# Nanobody design review: a putative Se/S carrier protein-like target

The target is a putative Se/S carrier protein-like domain-containing protein from Clostridiaceae.

Target sequence: MQYGEGKFIIVFTSNYHAYYIEELLRRHNIDSIYKKAPRAIARSCNSAIYLSKEKDLHKALELIKQGKVPFQSVFEIHRYDKKIEYQKVLL

Starting nanobody, numbered sequentially rather than by an antibody scheme: QVQLQESGGGLVQPGGSLRLSCAASGFYIKLYAMSWVRQAPEKGLEWVSTISHLEGTTYYKDSVKGRFTVSRDNAKNTLYLQMNSLKPEDAAQYYCARLLEIYVGDTVTYKLLRGQGTQVTVSS

All structures and outcomes here are computed predictions, not measurements, and real binding may differ.

Mutant 1. Next to the starting design, the mutant with tyrosine 103 to leucine in CDR3 is predicted to bind worse. An aromatic ring and its hydroxyl give way to a smaller, branched side chain. Neither design is placed reliably on the target, so contacts cannot explain the loss. The starting design remains the current lead.

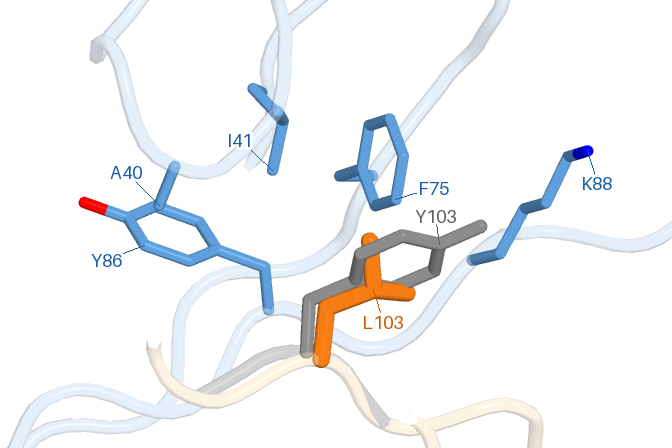
Tyrosine 103 to leucine, with the old side chain in gray, the new one in orange, and target Ala40, Ile41, Phe75, Tyr86 and Lys88 in blue. Only one of the repeated predictions is pictured each time, with dashes for its possible hydrogen bonds; the discussion ignores those that don't recur across predictions.

Mutant 2. Tyrosine 28 to glutamate, in CDR1, is predicted to be roughly neutral for affinity. The binding position is uncertain with either the aromatic or the acidic side chain, and the substitution is not kept.

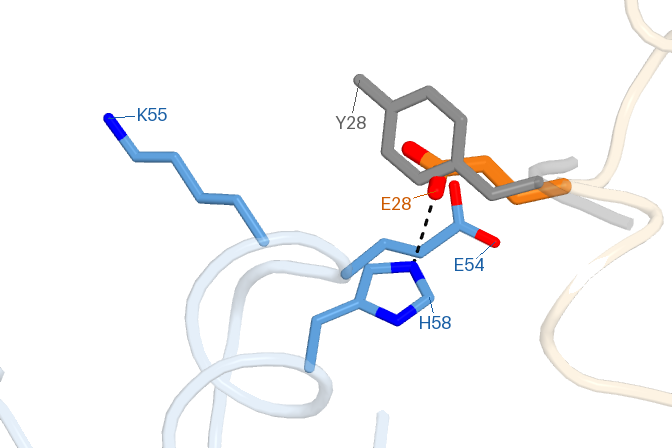
Tyrosine 28 to glutamate, with target Glu54, Lys55 and His58.

Mutant 3. The model suggests that arginine 98 to glutamine, in CDR3, leaves affinity about where it was. Unlike the current lead, this mutant takes a defined position, with its neutral amide hydrogen-bonded to target Gln87. That brings no clear advantage, and arginine stays.

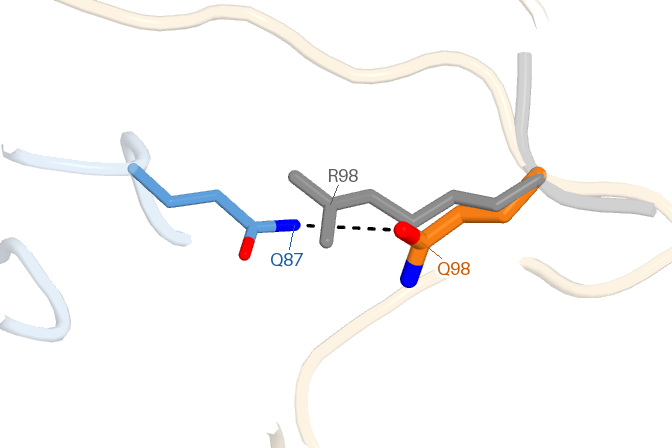
Arginine 98 to glutamine beside target Gln87, with the old binder laid onto the new pose.

Mutant 4. With arginine 98 to tyrosine, the binder is predicted to engage the target less strongly than the current lead does. A rigid, neutral ring replaces a flexible, positive side chain, but neither complex is modelled well enough to show why that hurts.

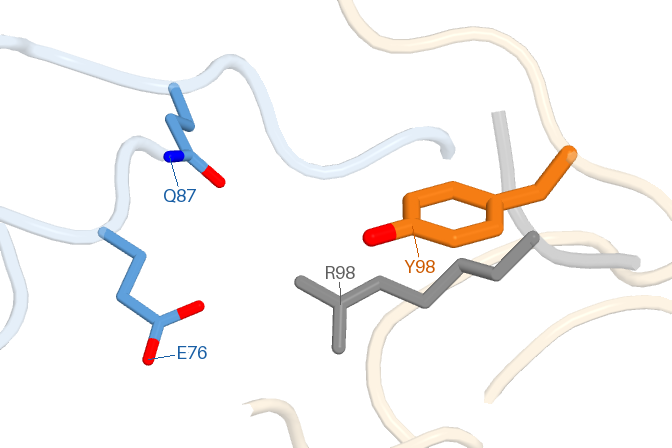
Arginine 98 to tyrosine, with target Glu76 and Gln87.

Mutant 5. Histidine 53 to phenylalanine, in CDR2, appears to matter little for predicted binding. The histidine has no dependable contacts to compare, while the more hydrophobic phenylalanine rests against Leu61 in a target helix. The pairing is chemically reasonable, but the current lead is unchanged.

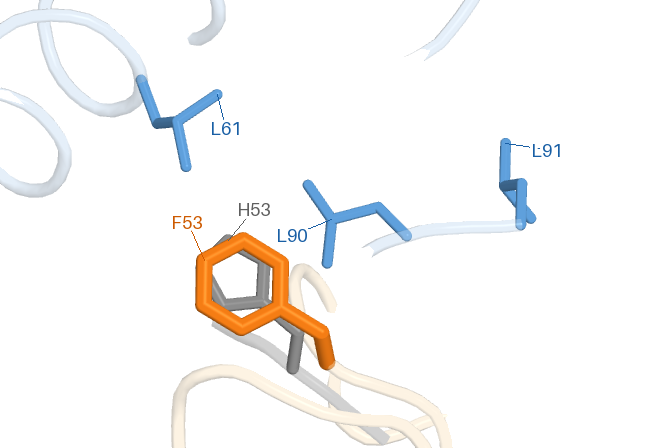
Histidine 53 to phenylalanine, with target Leu61, Leu90 and Leu91.

Mutant 6. Given isoleucine 102 to glycine in CDR3, the model expects diminished binding. Glycine removes a hydrophobic side chain and loosens the backbone. Either effect could be responsible, though neither design docks clearly enough to tell, and isoleucine stays.

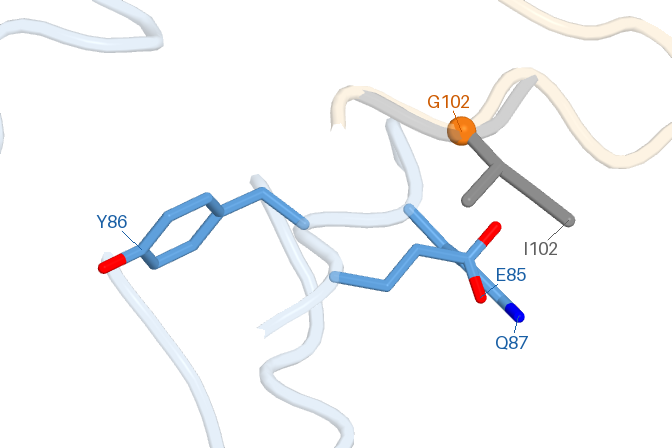
Isoleucine 102 to glycine, with target Glu85, Tyr86 and Gln87.

Mutant 7. Compared with the current lead, the mutant with lysine 30 to valine in CDR1 is predicted to bind better. The previously uncertain complex becomes defined, with the valine against His58 in a target helix. A compact, nonpolar side chain may suit that ring better than a long, charged one. This mutant becomes the current lead.

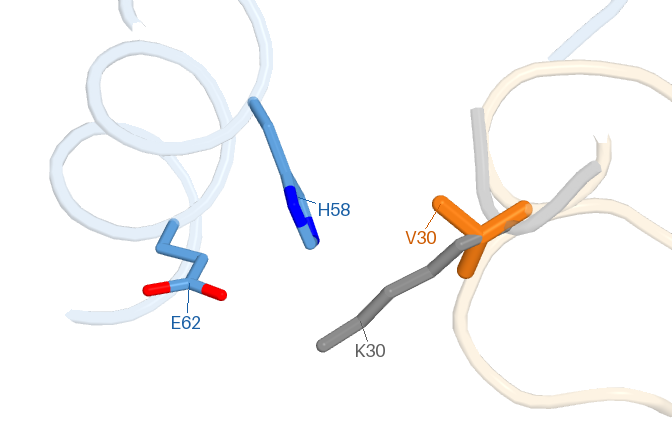
Lysine 30 to valine, with target His58 and Glu62.

Mutant 8. Tyrosine 28 to methionine is predicted to enhance affinity greatly. Both residues touch target Glu54 and hydrogen-bond to it through their backbone, but methionine lies against target His58 where tyrosine meets Lys55. Elsewhere, binder Ile102 gains contact with target Gln87, and binder Tyr103 loses contact with target Lys88. Since glutamate at 28 gives no gain in the starting design, the benefit plausibly comes from a flexible, nonpolar fit to the helix rather than simple removal of the ring. Met28 joins Val30 in the current lead.

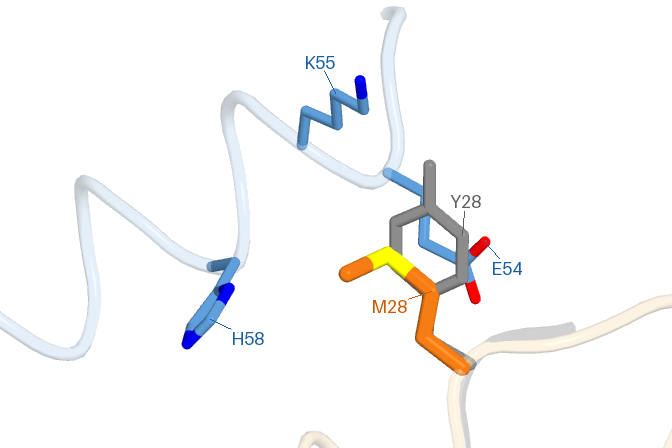
Tyrosine 28 to methionine, with target Glu54, Lys55 and His58.

Mutant 9. The model suggests that glutamate 101 to serine, in CDR3, leaves affinity lower than before. The main-chain hydrogen bond with target Lys88 survives, but serine loses glutamate's packing against that lysine. Binder Tyr103 regains its own contact with the lysine without making up the difference. Glutamate's length or negative charge may matter here, and it stays.

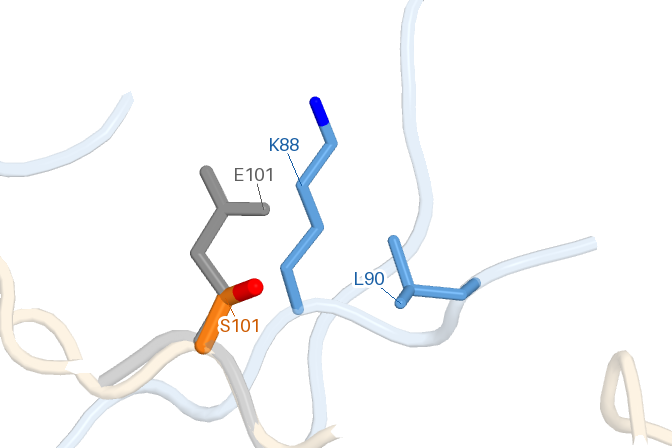
Glutamate 101 to serine, with target Lys88 and Leu90.

Mutant 10. With arginine 98 to histidine, the binder is expected to hold the target less strongly than the current lead does. Binder Arg98 now forms a salt bridge with Glu76 on a target strand, whereas histidine finds no lasting partner. It is probably too short, and too seldom charged, to replace arginine.

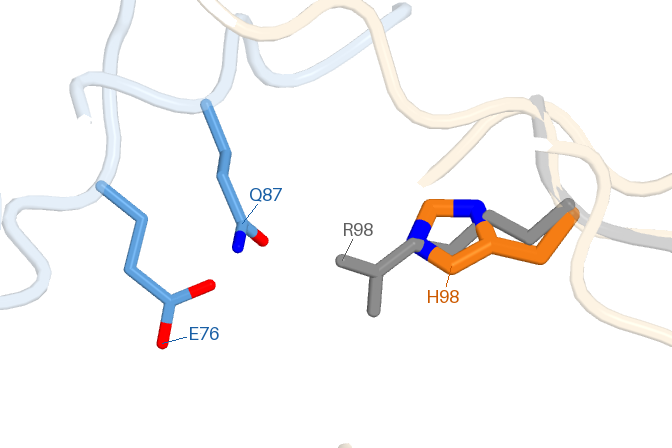
Arginine 98 to histidine, with target Glu76 and Gln87.

Mutant 11. Glycine 105 to valine, in CDR3, appears detrimental to predicted binding. Either residue only grazes Ala40 in a target loop. Contacts are even added elsewhere, between binder Ala33 and target Leu90 and between binder Tyr103 and target Lys88, so they do not explain the loss. Glycine, which is retained, may allow a loop shape that valine resists.

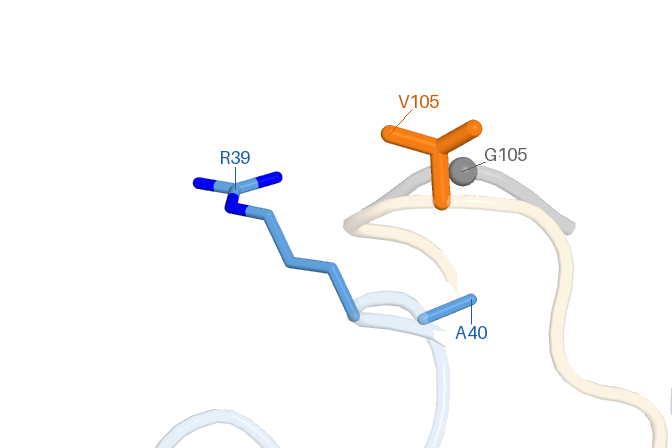
Glycine 105 to valine, with target Arg39 and Ala40.

Mutant 12. Given glutamate 101 to threonine, the model expects weaker binding. Threonine preserves both the main-chain hydrogen bond and the packing with target Lys88, so lost packing cannot account for both this result and serine's. Both replacements are short and neutral, which suggests a preference for a longer, acidic side chain near the lysine, although no salt bridge is modelled.

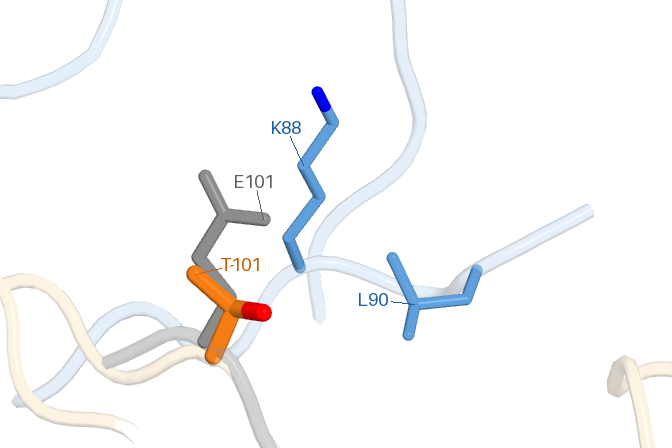
Glutamate 101 to threonine, with target Lys88 and Leu90.

Mutant 13. Next to the current lead, the mutant with arginine 98 to asparagine is predicted to bind far worse. A complex with a salt bridge to target Glu76 gives way to one that the model cannot place reliably. Arginine's reach and charge seem to anchor this arrangement. Glutamine may be tolerated in the starting design because that design has no settled arrangement to lose.

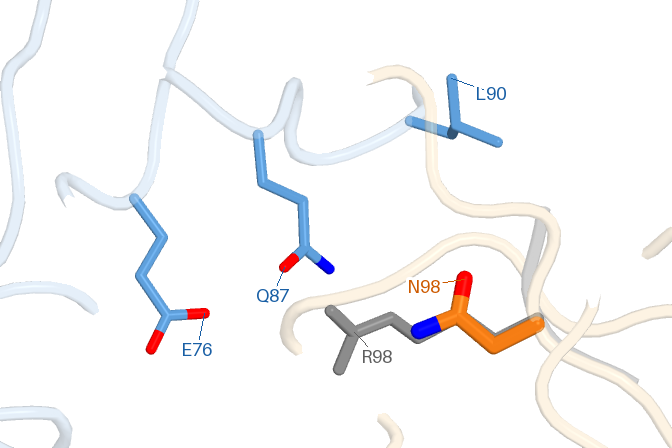
Arginine 98 to asparagine, with target Glu76, Gln87 and Leu90.

Mutant 14. Tyrosine 103 to methionine is predicted to reduce affinity. Both residues sit against target Ile41, Phe75 and Tyr86 and share a main-chain hydrogen bond with that tyrosine, so the partners alone do not explain the difference. With leucine also unfavorable, a reasonable inference is that this largely aromatic patch prefers a flat ring. Binder Tyr103 stays.

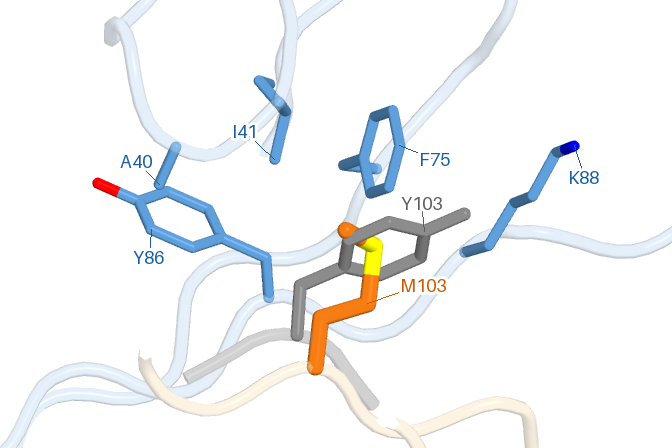
Tyrosine 103 to methionine, with target Ala40, Ile41, Phe75, Tyr86 and Lys88.

Mutant 15. The model suggests that phenylalanine 27 to tyrosine, in CDR1, leaves affinity essentially unchanged. Both rings only brush target Glu54, so the added hydroxyl apparently has little to do. The substitution is not kept.

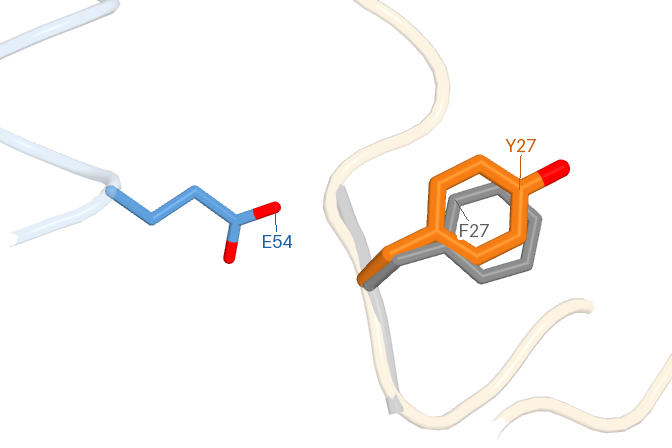
Phenylalanine 27 to tyrosine, with target Glu54.

Mutant 16. With tyrosine 32 to arginine in CDR1, the binder is predicted to engage the target more strongly than the current lead does. Tyrosine hydrogen-bonds to target Glu76 and lies against it and Val89. Arginine keeps the valine contact and forms salt bridges with both target Glu54 and Glu76. A positive group spanning two acids probably explains the gain, and the substitution is carried forward.

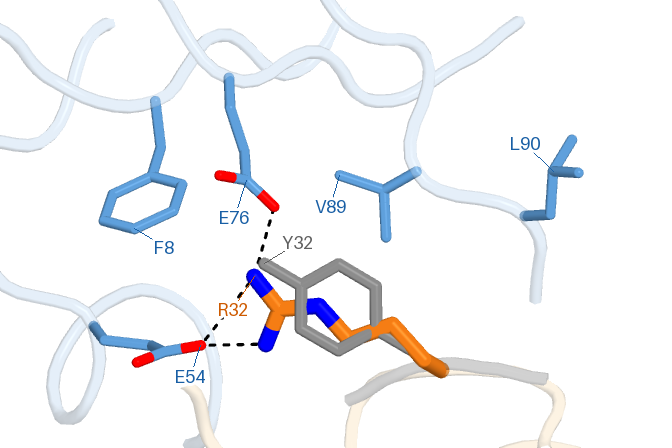
Tyrosine 32 to arginine, with target Phe8, Glu54, Glu76, Val89 and Leu90.

Mutant 17. Histidine 53 to alanine appears beneficial to predicted binding. Both residues touch Leu91 at the target's C-terminus, but alanine adds a main-chain hydrogen bond with it. A small side chain may let the backbones approach, consistent with the lack of gain from bulky phenylalanine. Alanine is kept.

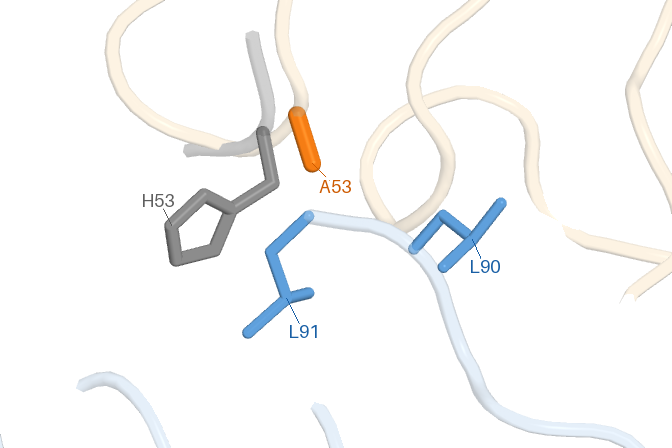
Histidine 53 to alanine, with target Leu90 and Leu91.

The best design overall is mutant 17, which is predicted to bind far better than the starting design. It combines tyrosine 28 to methionine, lysine 30 to valine, tyrosine 32 to arginine and histidine 53 to alanine.

Final sequence: QVQLQESGGGLVQPGGSLRLSCAASGFMIVLRAMSWVRQAPEKGLEWVSTISALEGTTYYKDSVKGRFTVSRDNAKNTLYLQMNSLKPEDAAQYYCARLLEIYVGDTVTYKLLRGQGTQVTVSS

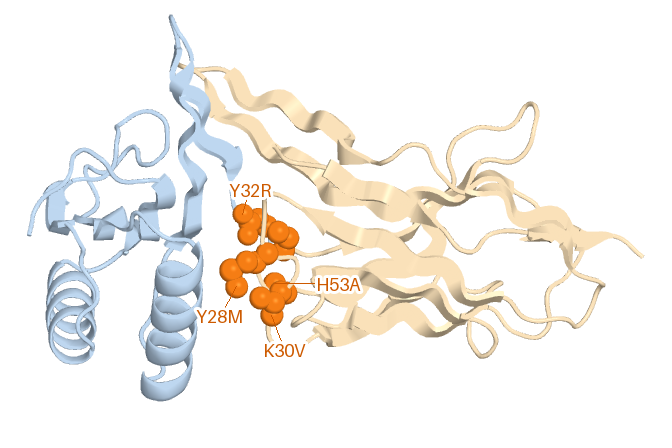
The whole final complex, with the target in pale blue, the binder in pale orange and the side chains that differ from the start as orange spheres.

Against the target helix carrying Glu54, Lys55, Leu57 and His58, the predictions favor nonpolar CDR1 side chains: flexible Met28 and compact Val30, alongside the untested Leu31. For the target's acids they favor long, positive side chains, with binder Arg32 bridging target Glu54 and Glu76, and binder Arg98 also pairing with the latter. At the target's C-terminus they favor a small residue at binder position 53. There, binder Ala33 and Ala53 make main-chain hydrogen bonds with target Leu90 and Leu91, respectively.

In CDR3, the favored arrangement pairs the backbone of binder Glu101 and Tyr103 with Lys88 and Tyr86 on a target strand. Position 101 does best with a long acidic side chain, and 103 with an aromatic ring against target Ile41, Phe75 and Tyr86. Binder Leu99, Ile102 and Val104 add packing along the same stretch of the target. The predictions disfavor giving up arginine at 98, short neutral residues at 101, glycine at 102, leucine or methionine at 103, and valine in place of glycine at 105.